Target, a cyclophilin-like domain-containing protein from a Myxococcales bacterium: MRSIRARRHSGFAVATLLSLGVAWAGPPATVQSSAGPTPKEQTVTRIHLIAGAQTFTAVLDDTRAARDFARLLPLDLTLSDYAGTEKVADLPRRLSTEGAPAAYAAAAGDLTYYAPWGNLAVFYKPFRSASGLVRLGHIQGGHVASLEGRVRVERVAAPR

Starting nanobody, numbered sequentially rather than by an antibody scheme: QVQLVESGGGLVRTGGSLRLSCAASGSDNTMYPFKWYRQAPGLQREWIATITFSGRTKYASSVEGRFTGSRENEETVYLYLNNLEPEDTAVYYCEVNPYYDENTYWGQGTQVTVSS

Computed backbone of the complex, before any changes:
């Protein structure tokens, strides 16, 4: 009548006591070798926009223009209001708009580039579709209308 | 609707200097970026300088260190041409693209001639 179940049972590890008062053996070198490091892949680029005591976090798109923008960082910018819809600052170099749509309708919180002028534009209200406007990313959270004056822009380091 | 007039061109010797002006009218007094271009005989128009809306300047490598742009006000910018060489002989143009305007506006140009 009927089968013996094979049970696998974990045995207890036997601990060996170390001798007291004898020369210390240093801990064995633990070699945690892996094959050579794999390249890191960043799926999301985050940046900080720091205005005085306030820090805003934005997520950059994976586009040529957004990558070019990230390569300029860190930047110290002076953002000023333009037309009651956006805060603007000059950039030190132009960004590539390769692969970008010819026009874009900005949403509140959008981080954008206006190619004809070569400026950063941070929208705090929606805007009509405008030729030459390129989305770079979006600021997380609200209250971007308070982003003004001297602003430090820097990449958020990837966690180790 | 925006009209641009360049001036200050002329004949100078190698190593000489000139100041070009670009004056805009018919605008809404916005702080437009101004761009400078030049066109030598038989060549395509070449970008050489930008004066941004905040007054910062950017240059093509062919002129950097010799040419200096500045903004006087909303309507007027200058381009200082120093250490001129015969290769700088061209018609110099300024260009404005008003904010969110699909039109680009050009002046008629001013001739710069650099003699040996």
């Amino acid at each position: 009548m009927r089968s013996i179940r094979a049970r696998r049972h974990s045995g207890f590890a036997v601990a060996t006591l170390l001798s007291l008062g004898v020369a210390w053996a240093g801990p064995p070198a633990t070699v945690q070798s892996s094959a050579g490091p794999t390249p890191k892949e960043q799926t999301v680029t985050r940046i900080h926009l720091i205005a005085g005591a306030q820090t805003f976090t934005a997520v950059l798109d994976d586009t040529r223009a957004a990558r070019d923008f990230a390569r300029l960082l860190p930047l110290d910018l002076t953002l000023s209001d333009y037309a009651g819809t956006e805060k603007v600052a000059d950039l030190p170099r132009r960004l590539s708009t390769e692969g970008a749509p010819a026009a874009y309708a900005a949403a509140a919180g959008d981080l954008t580039y206006y190619a004809p002028w070569g400026n950063l534009a941070v929208f705090y209200k929606p805007f009509r579709s405008a030729s030459g406007l390129v989305r770079l990313g979006h600021i997380q959270g609200g209250h971007v209308a308070s982003l003004e004056g001297r602003v430090r822009v820097e990449r958020v380091a990837a966690p180790r | 609707q925006v009209q641009l007039v360049e001036s200050g061109g002329g004949l100078v010797r190698t190593g000489g200097s000139l100041r070009l002006s670009c004056a805009a009218s018919g605008s809404d007094n916005t702080m437009y970026p101004f761009k400078w271009y030049r066109q030598a005989p038989g060549l395509q128009r070449e970008w050489i300088a930008t004066i941004t809306f905040s007054g910062r300047t950017k240059y093509a490598s062919s002129v950097e260190g010799r040419f200096t742009g500045s903004r006087e006000n909303e309507e007027t910018v200058y381009l200082y041409l120093n250490n001129l060489e015969p290769e700088d002989t061209a018609v110099y143009y300024c260009e404005v693209n008003p904010y969110y305007d699909e039109n680009t506006y050009w002046g008629q140009g001013t001739q710069v001639t650099v003699s040996s």

All structures and binding outcomes here are computational predictions, and none comes from an assay.

## Candidate 1

With K35→E/F53→Y/Y99→F, the nanobody is expected to be a much weaker binder. In the parent sequence, K35 in CDR1 lies near the target's like-charged R94, so glutamate looks reasonable. However, F53 in CDR2 packs against target V88, A89, D90, W117 and N119, and tyrosine adds a polar hydroxyl there. Y99 in CDR3 sits among target Y82, Y114 and W117 and hydrogen-bonds to E86, which phenylalanine's side chain cannot do. No reliable pose emerges, and the mutations are dropped.

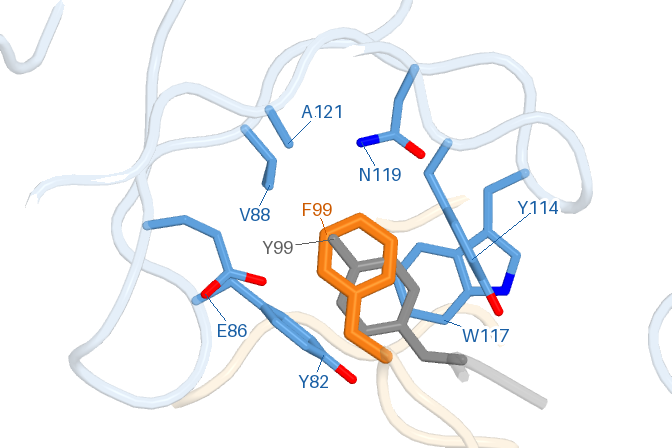
Y99→F near target Y82, E86, Y114 and W117, with the old side chain gray, the new one orange and target residues blue. Throughout, dashed lines are the polar contacts of just the one model drawn; only those that persist from model to model count as bonds in the text.

## Candidate 2

F53→S/Y99→L/E102→D makes the modelled interaction much weaker. Serine gives up most of F53's packing surface, while leucine has neither the ring nor the hydroxyl of Y99. E102 in CDR3 only grazes target S131, so the lost aromatics are the likelier cause, although the complex is too uncertain to inspect.

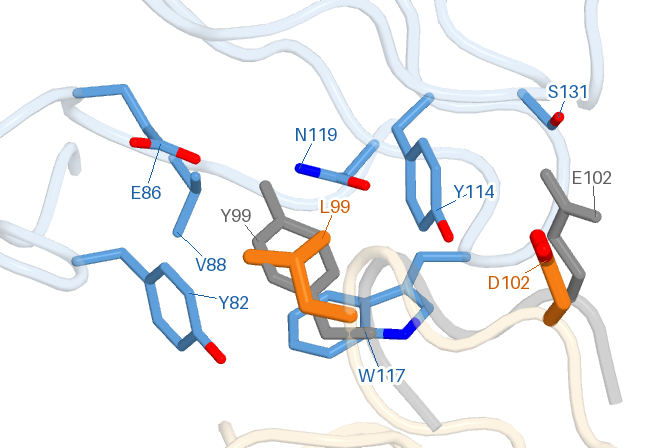
Y99→L/E102→D with target Y82, E86, Y114, W117 and S131.

## Candidate 3

N29→S/Y32→N is expected to give a stronger binder. Neither original CDR1 residue has a steady contact with the target. Now S29 hydrogen-bonds to target Y82, and N32 brushes W117. The new bond is a plausible source of the gain, but the mutations are not tested separately. This becomes the parent sequence.

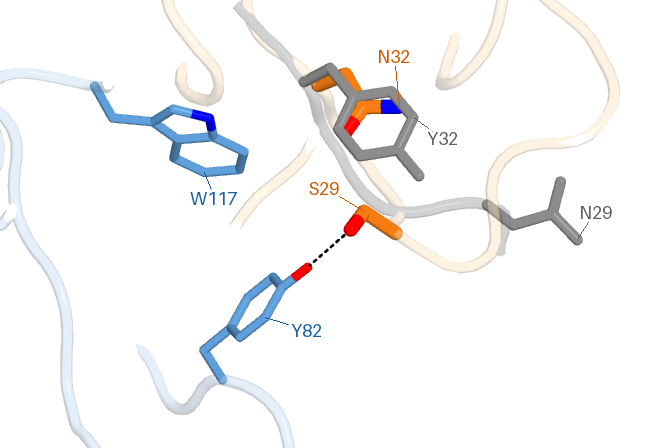
N29→S/Y32→N beside target Y82 and W117, with the old binder laid onto the new pose.

## Candidate 4

The modelled interaction gets much weaker with F53→L/Y99→F/D101→E. In the current parent sequence, Y99 hydrogen-bonds to target N119 as well as E86, and phenylalanine removes its hydroxyl. Leucine keeps position 53 hydrophobic but lacks a flat face, while D101 in CDR3 has only marginal contact with target Y114. Together, these conservative mutations leave no dependable pose.

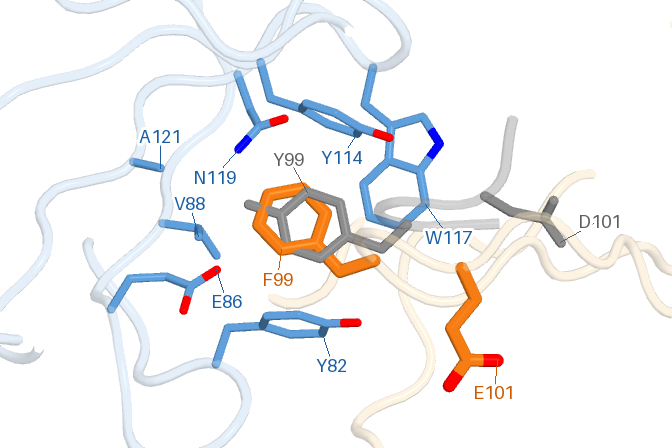
Y99→F/D101→E with target Y82, E86, Y114, W117 and N119.

## Candidate 5

F53→N/N97→F is expected to be a much weaker binder. Asparagine puts a small polar group where F53 covers target V88 and W117. N97 in CDR3 makes a backbone hydrogen bond with that tryptophan, and a bulky ring might displace the loop. Either explanation is tentative, since the binder cannot be placed with confidence.

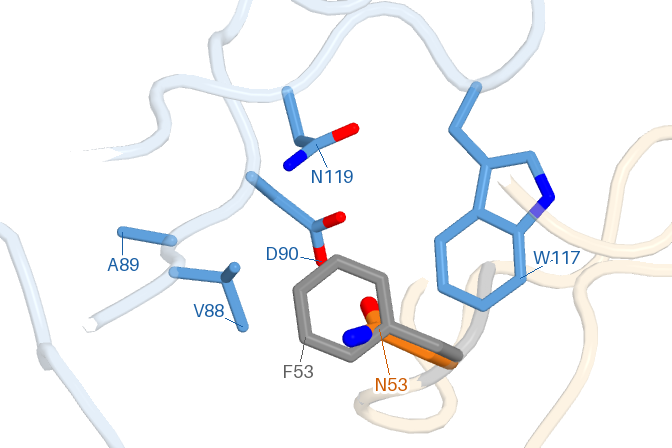
F53→N near target V88, A89, D90 and W117, with the variant laid onto the earlier design's pose.

## Candidate 6

After F53→I/Y100→M/D101→S, the modelled interaction is much weaker. Y100 in CDR3 normally packs against target E86, Y114, F127 and A130, hydrogen-bonds to E86 and makes a backbone hydrogen bond with Y114. Methionine offers neither its ring nor its hydroxyl, and isoleucine removes another ring at 53. With no credible pose, the effect of serine at the peripheral position 101 cannot be read.

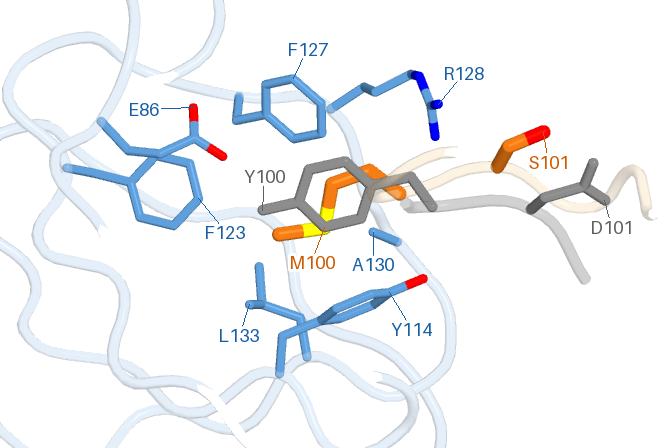
Y100→M/D101→S with target E86, Y114, F127 and A130.

## Candidate 7

F53→L/S54→M/D101→Y is expected to yield a much weaker binder. S54 in CDR2 hydrogen-bonds to target D90, and methionine has no hydroxyl to offer that carboxylate. Its neighbor also loses the ring that lies against D90, while position 101 gains considerable bulk. The binding geometry is unresolved, so the causes remain entangled.

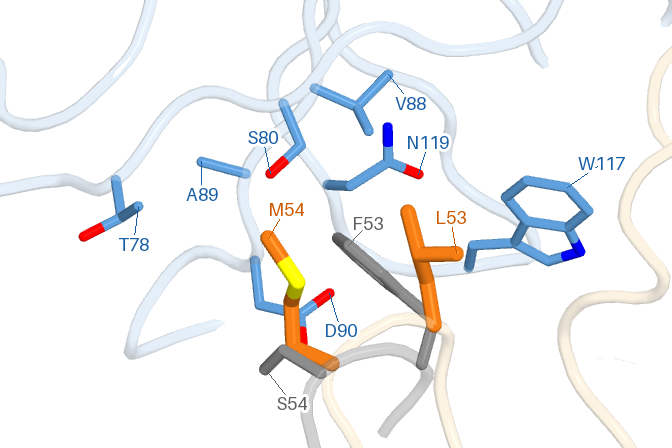
F53→L/S54→M near target V88, A89, D90 and W117.

## Candidate 8

With F53→R/N97→A, the modelled interaction becomes much weaker. Arginine could in principle pair with target D90, but it also brings charge to the nonpolar surface of V88, A89 and W117. Alanine trims N97, possibly loosening the loop that bonds to W117. No convincing pose supports a new salt bridge.

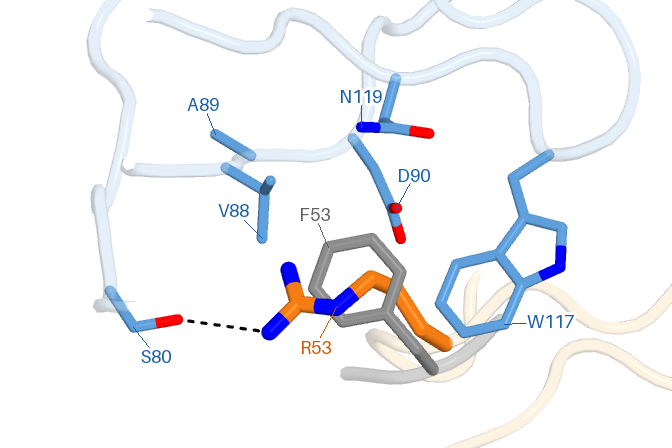
F53→R with target V88, A89, D90 and W117.

## Candidate 9

N32→I/R56→N leaves the modelled interaction about the same. I32 skims target W117 just as asparagine does. In CDR2, R56's slight contact with target D90 gives way to a hydrogen bond from N56, showing that an added bond need not bring a net gain. The parent sequence stays as it is.

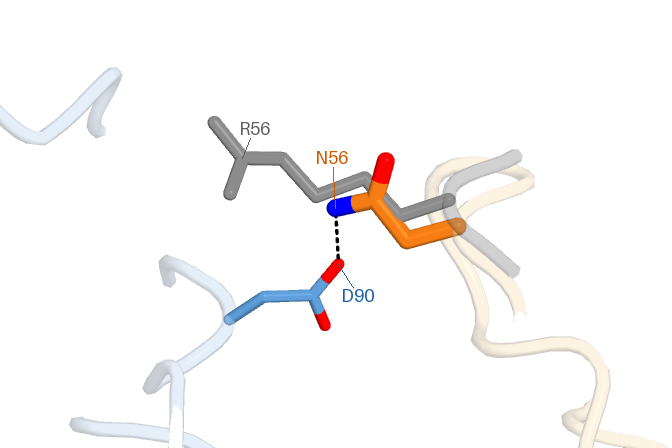
R56→N beside target D90.

## Candidate 10

S29→Y/Y99→M is expected to bind about as well as the parent sequence. Y29 trades a hydrogen bond to target Y82 for packing against Y82 and A83. M99 loses the bonds to target E86 and N119 but still packs against Y82, Y114 and W117, an aromatic setting that suits methionine. Position 99 can therefore do without tyrosine here, though Y29 may be compensating. Neither mutation is kept.

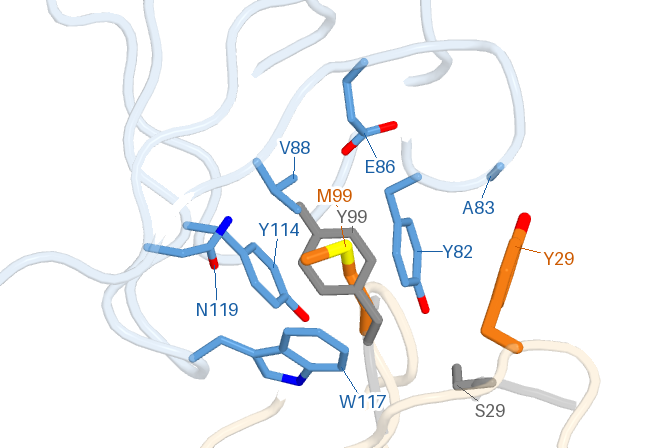
S29→Y/Y99→M with target Y82, A83, E86, Y114 and W117.

## Candidate 11

The modelled interaction gets much weaker with S54→G/D101→F. Glycine removes the hydroxyl that bonds to target D90 and makes CDR2 more flexible. Phenylalanine adds a large ring where aspartate scarcely reaches target Y114. The pose is uncertain, but the loss occurs with F53 intact, pointing to position 54, position 101 or both as sensitive.

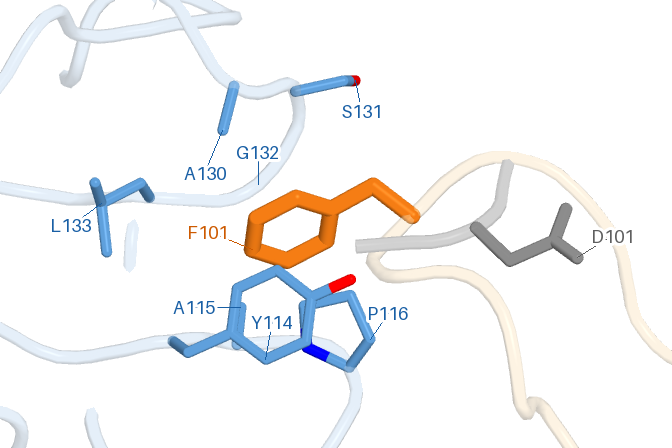
D101→F near target Y114, P116 and S131, with the variant laid onto the earlier design's pose.

## Candidate 12

F53→W/Y100→R is expected to make a much weaker binder. Tryptophan keeps position 53 aromatic but may be too large for the space by target V88 and W117. Arginine might complement target E86, yet it sacrifices the tyrosine ring that packs against Y114 and F127. No trustworthy pose is available to distinguish these possibilities.

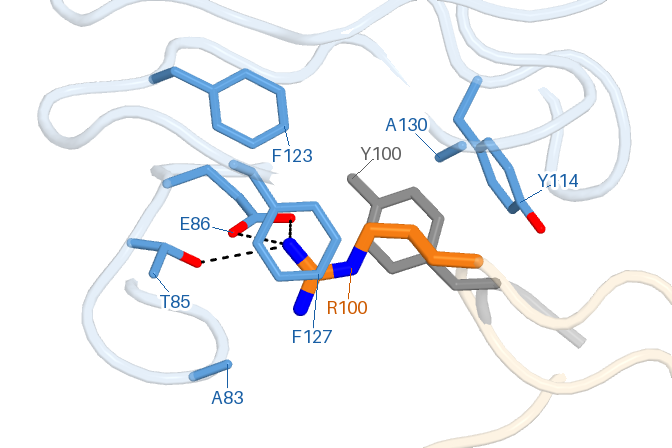
Y100→R with target E86, Y114, F123 and F127.

## Candidate 13

With N32→Y/P33→L/D101→S, the modelled interaction gets much stronger. The mutated positions keep similar contacts: 32 grazes target W117, 33 packs against it, and 101 grazes Y114. The visible changes lie elsewhere. Binder M31 now packs against target Y82 and W117, and N97 exchanges its backbone hydrogen bond with W117 for one through its side chain. Replacing rigid proline may let CDR1 settle more closely, though all three mutations could contribute. This becomes the parent sequence.

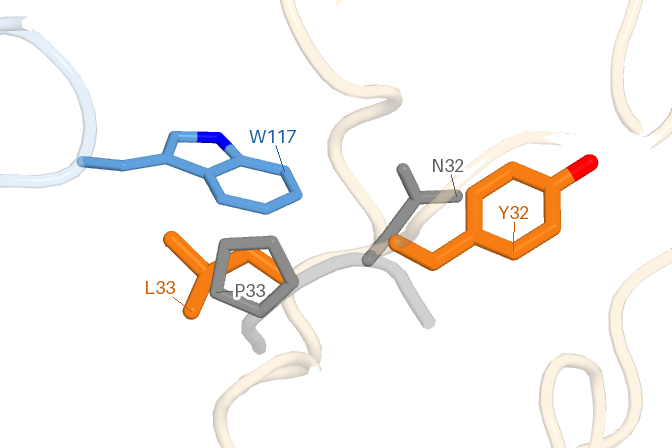
N32→Y/P33→L beside target W117.

## Candidate 14

L33→P/R56→S/S101→D is expected to be a much weaker binder. Proline still packs against target W117, but M31 loses its packing on Y82 and W117, and N97 returns to the backbone bond. S56 has little contact with target D90, against which R56 packs in the parent sequence, and position 101 remains peripheral. A new backbone bond between binder Y100 and target R128 does not rescue the candidate. Y32 is still present, so it cannot secure the earlier gain in this combination.

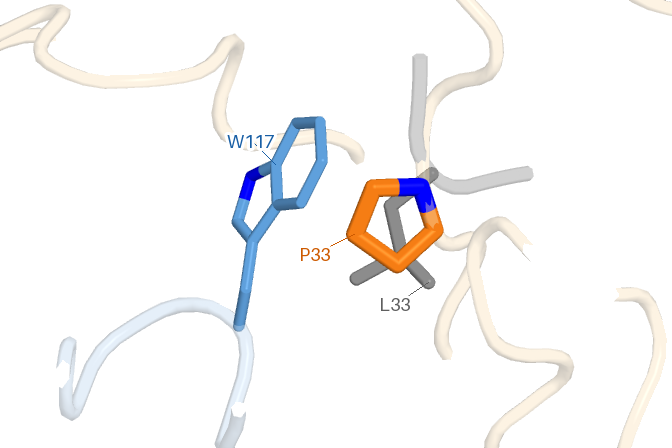
L33→P beside target W117.

## Candidate 15

T30→F/M31→I/R56→M makes the modelled interaction much weaker. The pose shifts, and F30 packs against target Y82 and V88, which T30 hardly reaches or misses altogether. However, I31 has no steady contact, whereas M31 spans target Y82, V88 and W117. M56 only brushes target D90, and N97 loses its bond to W117. New contacts from binder S29 and Y32 do not make up the difference. Methionine's long, flexible side chain may reach a surface that branched isoleucine cannot.

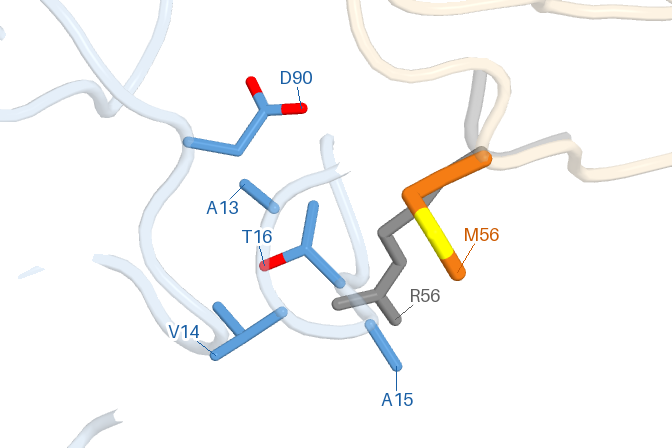
R56→M near target D90 and A13 through T16, with the old binder laid onto the new pose.

## Candidate 16

L33→P/T104→S is expected to produce a much weaker binder. Position 104 in CDR3 has no steady target contact with either residue, making proline the likely cause. Although P33 packs against target W117, M31 again loses its packing on Y82 and W117, and R56 loses its packing on D90. Added contacts from F53 to target N119 and from N97 to W117, through the backbone, do not compensate. Since S101 is retained, the result supports a role for L33 in positioning its neighbors.

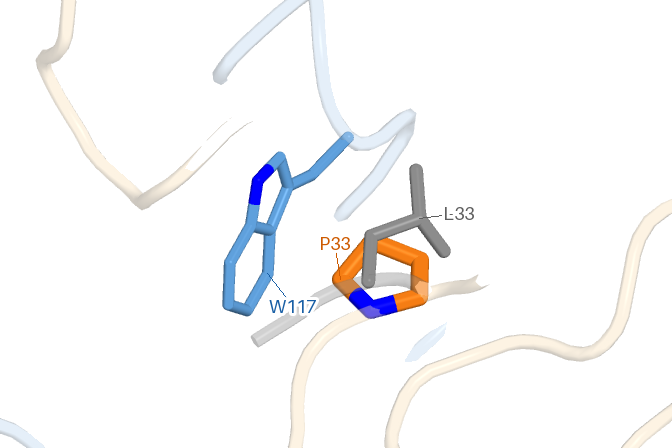
L33→P next to target W117.

## Candidate 17

The modelled interaction gets much weaker with S54→R/R56→K/Y100→V. R54 gives up the hydrogen bond to target D90, bonding instead to S80 and the backbone of T78 and V88. K56 preserves the packing against D90. V100 still packs against target Y114 and F127 and gains a backbone bond with R128, but loses the packing on Y82, E86 and A130 and the bonds to E86 and Y114. The new bonds apparently cannot replace what S54 and Y100 supply together.

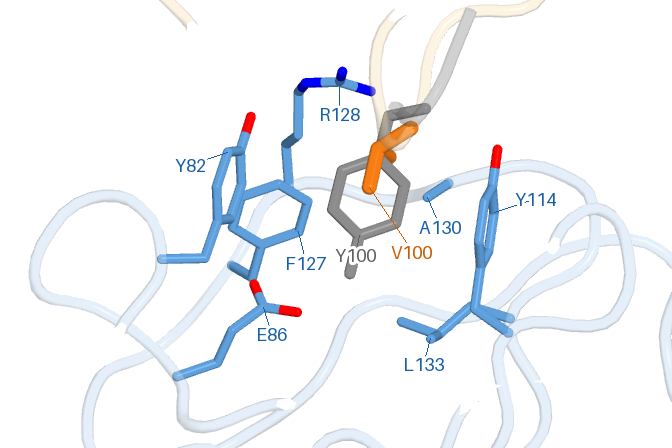
Y100→V with target Y82, E86, Y114, F127, R128 and A130.

## The resulting design

Candidate 13 is the best overall and is expected to be a much stronger binder than the starting nanobody, with a confidently modelled interface. It carries N29→S/P33→L/D101→S, while position 32 has returned to its original tyrosine.

Final sequence: QVQLVESGGGLVRTGGSLRLSCAASGSDSTMYLFKWYRQAPGLQREWIATITFSGRTKYASSVEGRFTGSRENEETVYLYLNNLEPEDTAVYYCEVNPYYSENTYWGQGTQVTVSS

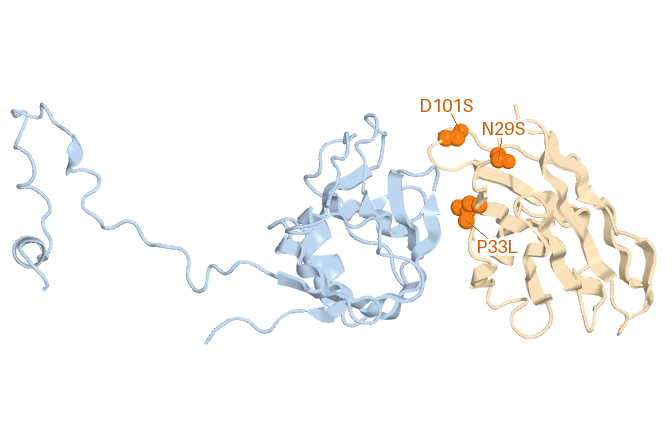
The final complex, with the target pale blue, the binder pale orange and side chains that differ from the start shown as orange spheres.

## What the predictions favor

The predictions favor hydrophobic coverage of target Y82, V88 and W117, flanked by hydrogen bonds to E86 and D90. In CDR1, that means a long, flexible methionine at 31 and leucine at 33. Proline at 33 is best avoided: it touches W117 but repeatedly coincides with poorer packing by M31.

In CDR2, the favored arrangement is phenylalanine at 53 against target V88, A89, D90 and W117, with the small hydroxyl side chains of T52 and S54 bonding to D90 and R56 packing alongside. Every candidate that replaces F53 or S54 is predicted to be much weaker, although each also carries other mutations.

In CDR3, the predictions favor N97 bonding to target W117, and tyrosines at 99 and 100 that combine aromatic packing around Y114 with hydrogen bonds to E86. Methionine at 99 is tolerated alongside Y29, but no candidate that replaces Y100 holds up. Position 101 contributes little direct contact and carries a small serine in the best design. Above all, the predictions argue against giving up these central rings and hydroxyls for extra bulk, a tempting charge pair or additional bonds at the edge.